Side-chain recognition between a minibinder and a thioesterase

The starting design is a 91-residue minibinder that lays its first strand alongside a strand of its target, a thioesterase from unclassified Betaproteobacteria. All structures here are modeled, so every effect on binding is a prediction rather than a measurement.

Target sequence: MSVETEIETYRGVVYPWQIDHMDHMNVQFYTACFDAATWHLFAALGMTPGYLKQNRRGMAAVEQRTLYKQELHAGALIRITSGLLEMKPKTIRFLHRMYDTESGAEVASTELVGVHHRHAQGGAVCARHRRAPCRRS

Starting binder sequence: MFFFFFLLYLNLVFSFDGDKISEIVVDWRQTNDDDFFDEDDEIDLHINVEMRDKDGNSKSVSLSLPVTPKNGLDPDEIDEIDDEIEEKLFS

Backbone model:
Amino acid sequence: MSVETEIETYRGVVYPWQIDHMDHMNVQFYTACFDAATWHLFAALGMTPGYLKQNRRGMAAVEQRTLYKQELHAGALIRITSGLLEMKPKTIRFLHRMYDTESGAEVASTELVGVHHRHAQGGAVCARHRRAPCRRS
Amino acid sequence: MFFFFFLLYLNLVFSFDGDKISEIVVDWRQTNDDDFFDEDDEIDLHINVEMRDKDGNSKSVSLSLPVTPKNGLDPDEIDEIDDEIEEKLFS
Repeated sequence: MSVETEIETYRGVVYPWQIDHMDHMNVQFYTACFDAATWHLFAALGMTPGYLKQNRRGMAAVEQRTLYKQELHAGALIRITSGLLEMKPKTIRFLHRMYDTESGAEVASTELVGVHHRHAQGGAVCARHRRAPCRRS
Repeated sequence: MFFFFFLLYLNLVFSFDGDKISEIVVDWRQTNDDDFFDEDDEIDLHINVEMRDKDGNSKSVSLSLPVTPKNGLDPDEIDEIDDEIEEKLFS
């Protein structure tokens, strides 16, 4: 593991309500954890949510490759490490690795490419995506 | 708006059964990779999913469909993608 080039961006546990009732692992929980790791990686790089808003910067993922290697069960402890693979003026390539903390096994990984863009306020689009009432002003 | 916008855009929901599956690879990309793209323009979204079972056999499905980045995919489109993945890989 390339710990010296990667940082820890997430720790968590798999809760029973995150497992579907048919005993199959659902990949949406892996995705949610990776998304959280992305925000923490960007914050460690200085691109905090406040910084991005203040500077009217956006980043959209344009490519992603995810490997699912091992299932997770309720009660599993997980952690994610993240690293920067490449940075260009307008793009960033980065990687997350998810581990089962108890066994040390890498259970999943994802590699993303993000592209910078200027924040655009279209007619119905709202800057605060969590608050639907902004849709028209 | 950044990665949340993107996750709403492609939020696949299938299960990983480790008793039968050794690895799943989900790969998607948009054709526009410039520093800026017009969120009103229609672009191609390419999705590839590969599944390898415990016996070493593999199956894959590839989809290409138009999206407008501003609008993303609606729930019916996401359901169709999930249905095709399940039919091709898990039938």

Binder residues Ile24, Val26, Trp28 and Gln30 form backbone hydrogen bonds with target Tyr68, Thr66, Gln64 and Val62, respectively. Trp28 also lies against target residues 61 to 64, and binder Asp27 forms a salt bridge with target Arg65. In the loop before this strand, binder Phe16 rests on target Met25 and residues 68 to 71. Near the amino terminus, binder Phe3 occupies a largely nonpolar patch made of target Thr38, Phe42, Met59 and Ala61. Each variant is built from the best design so far and compared with it.

Variant 1. Phe2His + Phe5Tyr is predicted to be harmless, with no real gain. The more polar histidine gives up the contact that binder Phe2 makes with target Gly58 and Met59, while Tyr5 only grazes target residues 59 to 61. As the binder shifts, its Phe6 reaches target Ala60 and its Phe3 leaves target Phe42, so gains and losses may cancel. The starting design is retained.

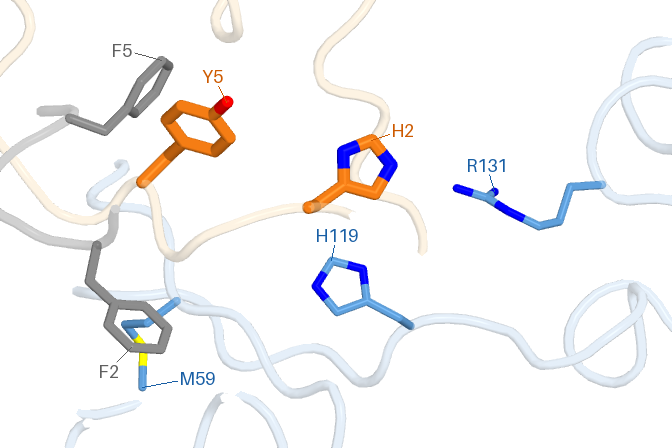
Phe2His + Phe5Tyr near target Met59, His119 and Arg131, with the old binder laid onto the new pose, old side chains in gray, new ones in orange and target residues in blue. Only one of the repeated predictions is pictured each time, with dashes for its possible hydrogen bonds; the description keeps to bonds found in a majority of the models.

Variant 2. Met1Ile + Asp34Asn is about level by the score. Binder Met1 and Asp34 only brush target His119 and Val115, respectively, and neither replacement finds a steady partner. Those light contacts appear dispensable, and neither change is kept.

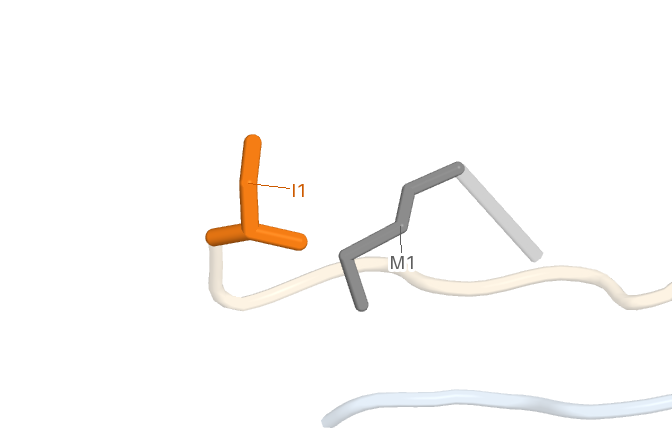
Met1Ile, with the old binder laid onto the new pose and no target residue near enough to draw.

Variant 3. Phe3Leu + Phe14Lys + Phe16Asp is disfavored by the calculation. Binder Leu3 retains only a faint contact with target Met59, and Asp16 loses both the packing of Phe16 and its backbone bond to target Met25. Binder Lys14 leaves target Val27 for Asp23 and a salt bridge with Glu71. The new ion pair apparently cannot make up for the lost aromatic packing, and the changes are dropped.

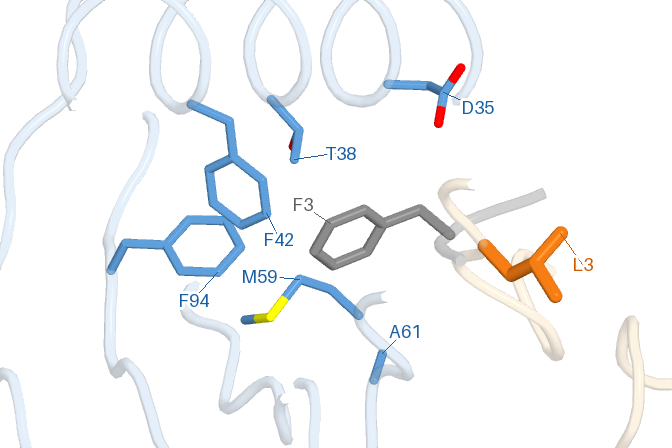
Phe3Leu among target Asp35, Thr38, Phe42, Met59, Ala61 and Phe94.

Variant 4. Ser15Ala + Val26Ala is predicted to be very harmful. Beforehand, binder Ser15 touches target His24 and hydrogen-bonds to the backbone of target Met25, while binder Val26 sits against target Tyr68. Alanine removes a hydroxyl at one site and nonpolar bulk at the other. Either loss could matter, but this rejected variant has no reliable modeled placement from which to read new contacts.

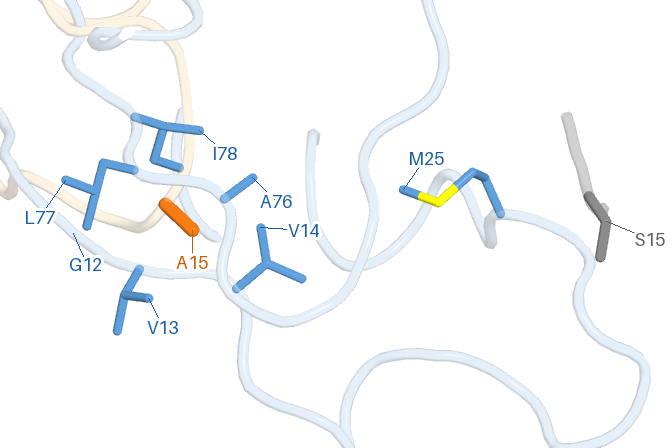
Ser15Ala, with the variant laid onto the earlier design's pose, beside target Gly12, Val13, Val14, Met25, Ala76, Leu77 and Ile78.

Variant 5. The calculation is indifferent to Asn11Gln + Glu23Trp. Binder Gln11 skims target Gln28 just as asparagine does. Binder Trp23 turns a marginal contact with target Leu67 into fuller packing, but contacts with target Phe42 and Lys90 disappear elsewhere, perhaps offsetting it. The starting design stands.

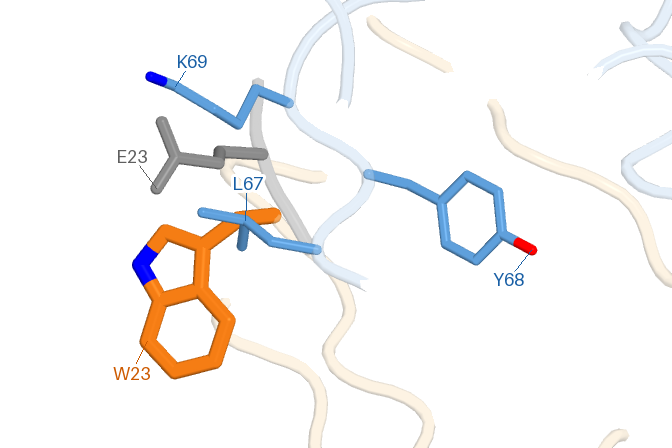
Glu23Trp beside target Leu67, Tyr68 and Lys69.

Variant 6. Leu12Phe + Trp28Phe is far inferior by the score and is discarded. Binder Phe28 keeps its backbone bond and packing with target Gln64, but loses the additional hydrogen bond to it and the contacts with target Ala61, Val62 and Glu63. Phenylalanine is smaller than tryptophan and lacks its ring NH, which plausibly explains the result. Binder Phe12 gains packing on target Val27, though its own effect cannot be separated.

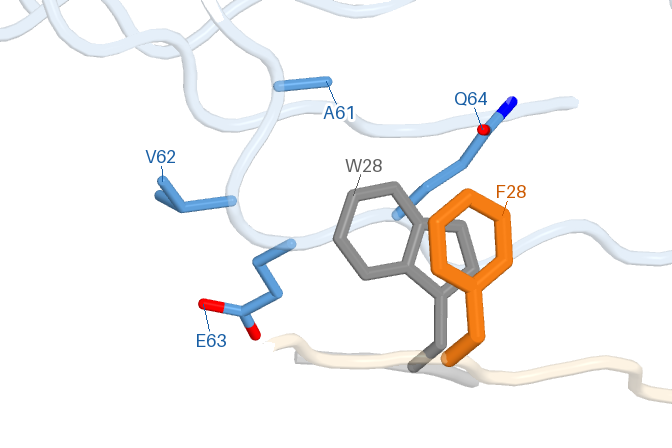
Trp28Phe against target Ala61, Val62, Glu63 and Gln64.

Variant 7. Gln30Leu + Phe37Tyr + Asn71Asp is favored by the calculation. Binder Leu30 gives up a hydrogen bond to the backbone of target Ala61, but keeps the strand pairing with target Val62 and now packs against it, a reasonable match of nonpolar groups. Binder Tyr37 touches target Ala60 more lightly than Phe37 does, and binder residue 71 has no steady contact in either form. The shifted pose also brings binder Phe5 onto target Ala60 and binder Tyr9 onto target Thr31. No change can be credited alone, and all three are carried forward.

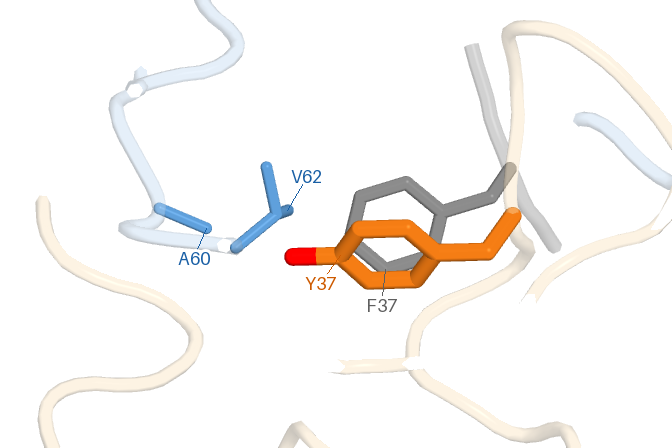
Phe37Tyr near target Ala60 and Val62.

Variant 8. Phe6Ala + Phe16Glu + Asp38Leu is predicted to be harmful. In the best design so far, binder Phe16 leans on target Glu71; glutamate loses that contact, possibly through repulsion between like charges. Binder Ala6 loses a light touch on target Ala61, and binder residue 38 remains without a steady partner. Binder Phe5 and Tyr9 also slip off target Ala60 and Thr31, and the variant is set aside.

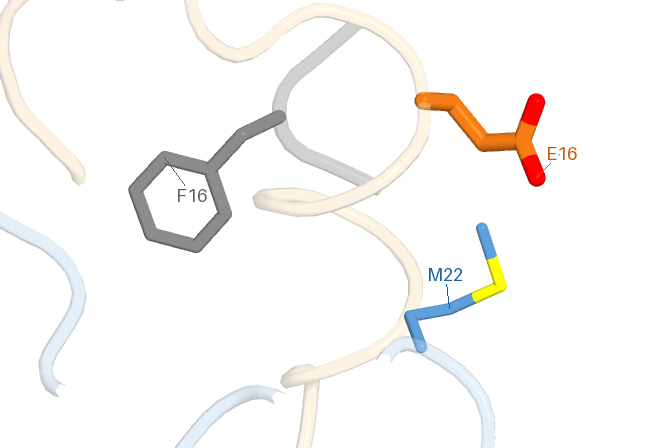
Phe16Glu near target Met22, with the old binder laid onto the new pose.

Variant 9. Leu7Arg + Leu10Thr leaves the score essentially unchanged. Binder Arg7 replaces glancing contacts with a salt bridge to target Asp35 and a hydrogen bond to target Gln64, while Thr10 stays at the fringe of target Val27 and Gln28. The new bonds may be offset by the cost of stripping water from arginine, or by the shift that puts binder Asp27 near target Glu63. Neither change is adopted.

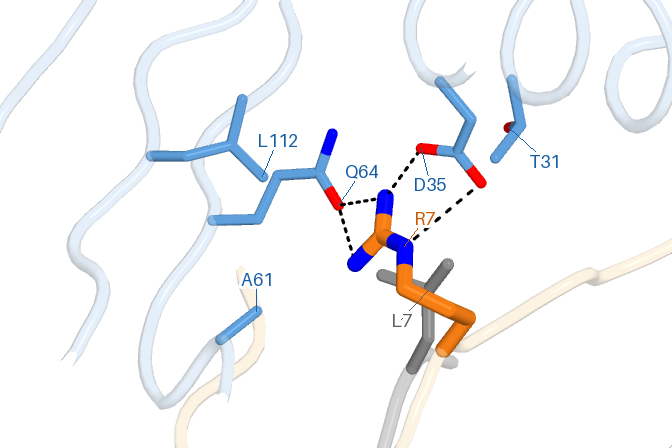
Leu7Arg among target Thr31, Asp35, Ala61, Gln64 and Leu112.

Variant 10. Tyr9Val + Ile24Trp + Val26Met is strongly disfavored by the calculation. Binder Tyr9 covers target Thr31 and Ala32, whereas the shorter valine hardly reaches Thr31. The backbone bonds at binder positions 24 and 26 survive, but packing on target Tyr68 passes from residue 26 to Trp24. Together with variant 4, this suggests that valine suits position 26, although neither variant isolates it. The changes are dropped.

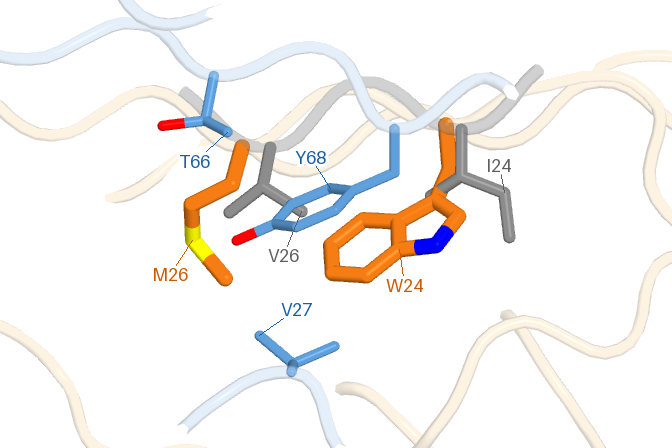
Val26Met + Ile24Trp beside target Val27, Thr66 and Tyr68.

Variant 11. Asn11Ile + Asp38Asn is predicted to be neutral. Binder Ile11 settles against target Gln28, which asparagine only skims, and binder residue 38 has no steady contact before or after. Binder Phe3 and Phe5 also gain contacts with target Gly58 and Ala61. The contacts do not explain the lack of benefit, and the best design so far is unchanged.

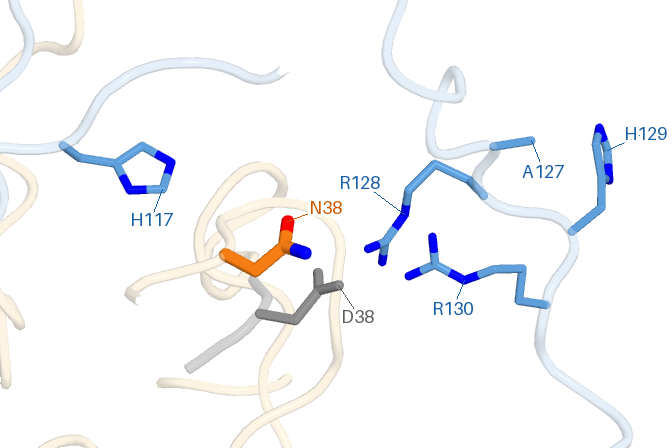
Asp38Asn with target His117, Ala127, Arg128, His129 and Arg130.

Variant 12. Phe5Trp + Asp34Tyr is superior by the score. Binder Trp5 keeps target Gly58 and Ala60, exchanges His117 for His119, and adds packing and a backbone bond with Met59. Where binder Asp34 has no steady partner, tyrosine lies against target Val62, Glu63, Thr91 and Val115 and hydrogen-bonds to Glu63. Binder Arg29 gains a salt bridge to the same glutamate. Both larger side chains seem to fill available surface, and the pair is carried forward with the credit undivided.

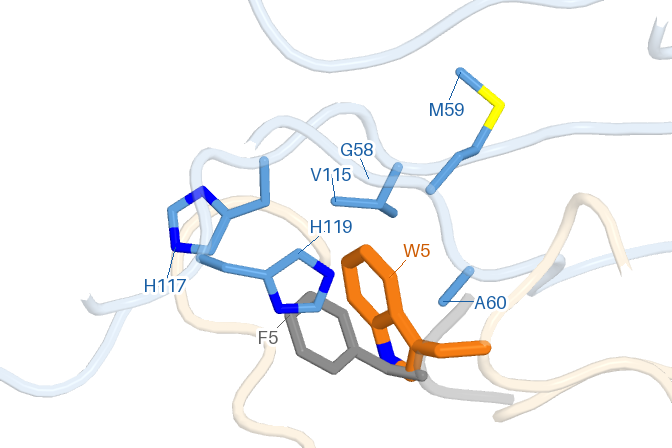
Phe5Trp among target Gly58, Met59, Ala60, Val115, His117 and His119.

Variant 13. For Leu10Ile + Phe16Gln + Tyr34Trp, the predicted effect is harmful. Binder Gln16 loses the whole contact with target residues 68 to 71. Binder Trp34 still covers target Val62, Thr91 and Val115, but loses the hydrogen bond to Glu63, presumably for want of the tyrosine hydroxyl. Binder residue 10 stays peripheral, making the other two changes the likelier causes. None is kept.

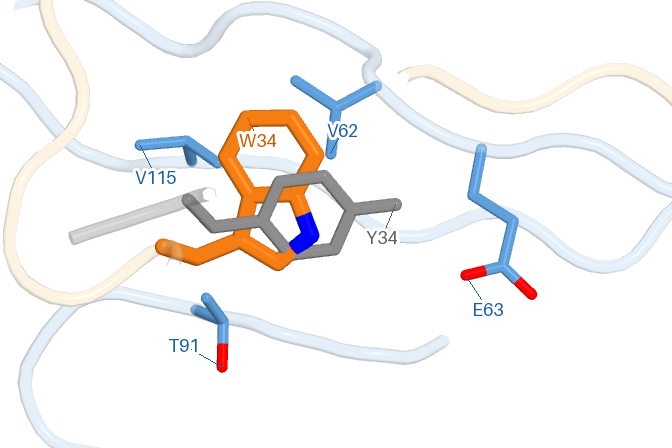
Tyr34Trp against target Val62, Glu63, Thr91 and Val115.

Variant 14. Phe6Trp + Leu12Trp + Asp41Gln is inferior by the score and is not retained. Binder residue 6 loses its backbone bond with target Ala61, and its neighbor Trp5 loses packing on target Met59 and Ala60, as though the added bulk displaces the loop. Neutral Gln41 cannot preserve the binder's salt bridge from that position to target Arg136. Binder Trp12, despite its size, only grazes target Val27, as leucine does.

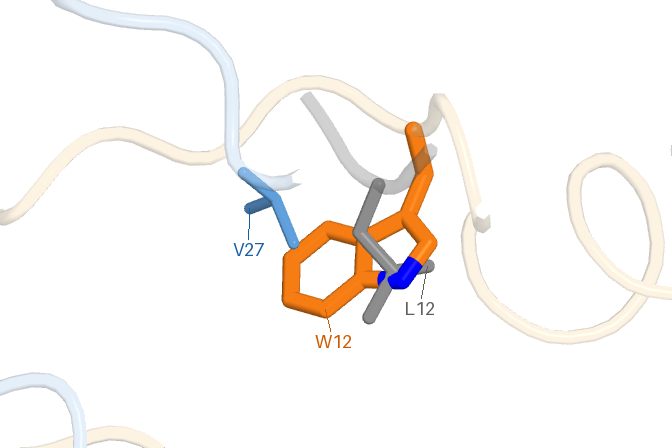
Leu12Trp near target Val27.

Variant 15. Val13Asn + Leu63Phe is neither favored nor disfavored. Binder Val13 contacts target Asp20, His21 and Met22; asparagine keeps only Asp20 but adds a hydrogen bond to target Asn26, seemingly an even trade. Binder residue 63 has no steady target contact in either form. Binder Arg29 loses its salt bridge with no evident net cost, and the best design so far stays in place.

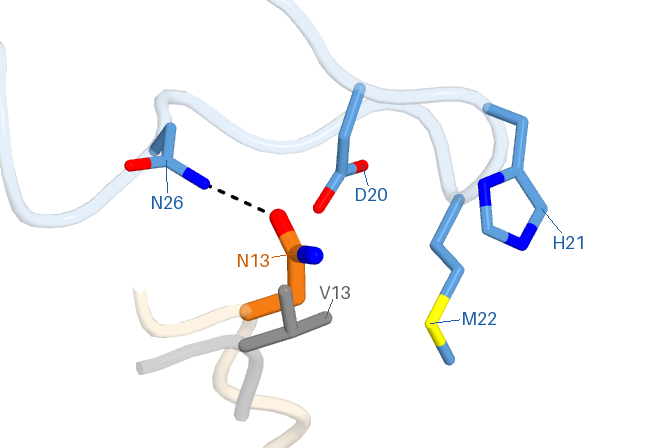
Val13Asn beside target Asp20, His21, Met22 and Asn26.

Variant 16. Ser22Glu + Tyr34Asp is disfavored by the calculation. Returning binder residue 34 to aspartate removes its packing on target Val62, Glu63, Thr91 and Val115, along with the hydrogen bond. A short acidic side chain is probably a poor match for a partly nonpolar patch that already holds a glutamate. Binder residue 22 is marginal before and after, near target Lys69, so the lost tyrosine is the likelier cause. Both changes are dropped.

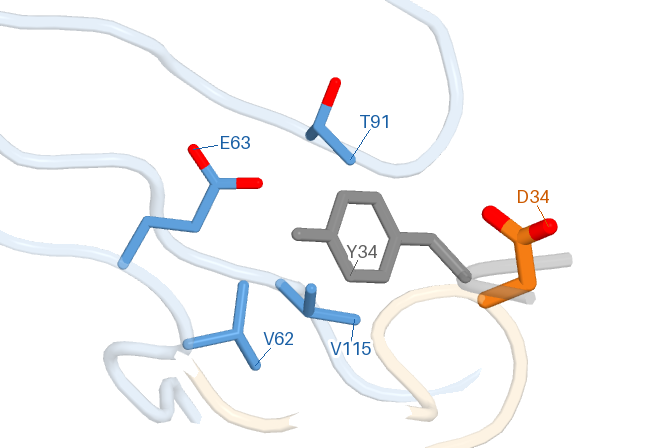
Tyr34Asp with target Val62, Glu63, Thr91 and Val115.

Variant 17. Leu10Asp + Asp35Trp is predicted to be very harmful. Binder Trp35 trades a faint contact with target Lys90 for packing on Thr91, while binder Asp10 loses a light touch on target Val27 and still skims Gln28. In the shifted pose, binder Phe3 leaves target Trp39 and Leu52, and binder Trp5 no longer packs against target Met59. These indirect losses may matter more than the local gain, and the variant is rejected.

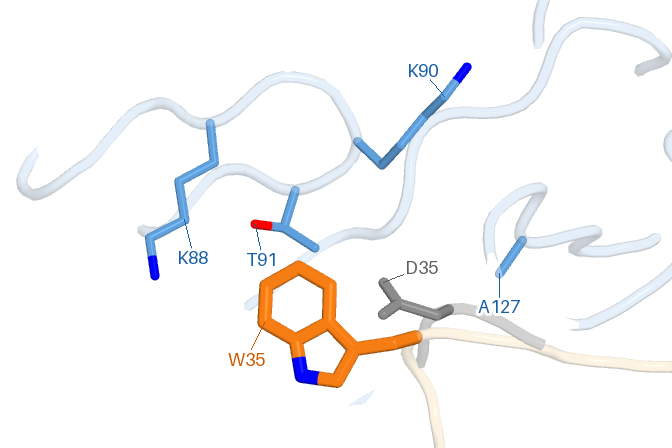
Asp35Trp near target Lys88, Lys90, Thr91 and Ala127.

The best design overall is variant 12, which differs from the start by Phe5Trp + Gln30Leu + Asp34Tyr + Phe37Tyr + Asn71Asp. It is far superior to the starting design by the score, and its interface is predicted with confidence.

Final binder sequence: MFFFWFLLYLNLVFSFDGDKISEIVVDWRLTNDYDFYDEDDEIDLHINVEMRDKDGNSKSVSLSLPVTPKDGLDPDEIDEIDDEIEEKLFS

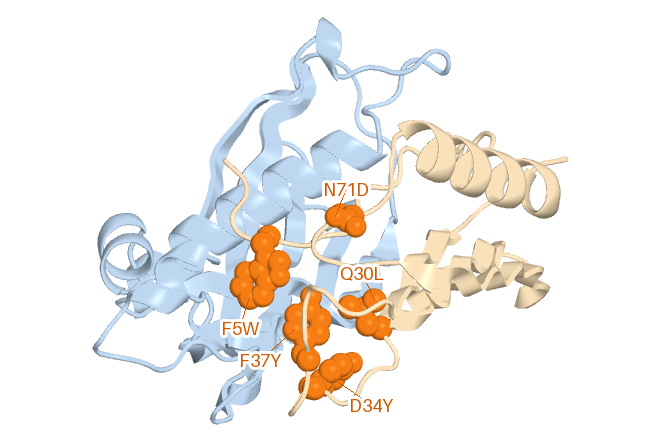
The whole final complex, with the target in pale blue, the binder in pale orange and side chains that differ from the start as orange spheres.

For this target, the predictions favor a binder strand paired with target residues 62 to 68 through binder positions 24, 26, 28 and 30. Because changes come in groups, the preference at each position is an inference. The favored strand has compact valine at 26 against target Tyr68, tryptophan at 28 for broad packing and a hydrogen bond to target Gln64, and leucine at 30 against target Val62.

Around that strand, the predictions favor aromatic side chains in the binder's loops: Phe3 on the nonpolar patch around target Trp39 and Phe42, Trp5 along target residues 58 to 60, Tyr9 on target Thr31 and Ala32, and Phe16 over target residues 68 to 71. Binder Tyr34 offers both a ring for target Val62 and Val115 and a hydroxyl for target Glu63. Binder positions 2, 7, 11, 13 and 23 appear more tolerant.

The predictions argue against polar or acidic replacements for binder Phe16, a return to aspartate at 34, a smaller ring at 28, and alanine or methionine at 26. An extra salt bridge or a bulky residue at the rim brings no dependable predicted gain, and is best avoided when it comes at the expense of established aromatic packing.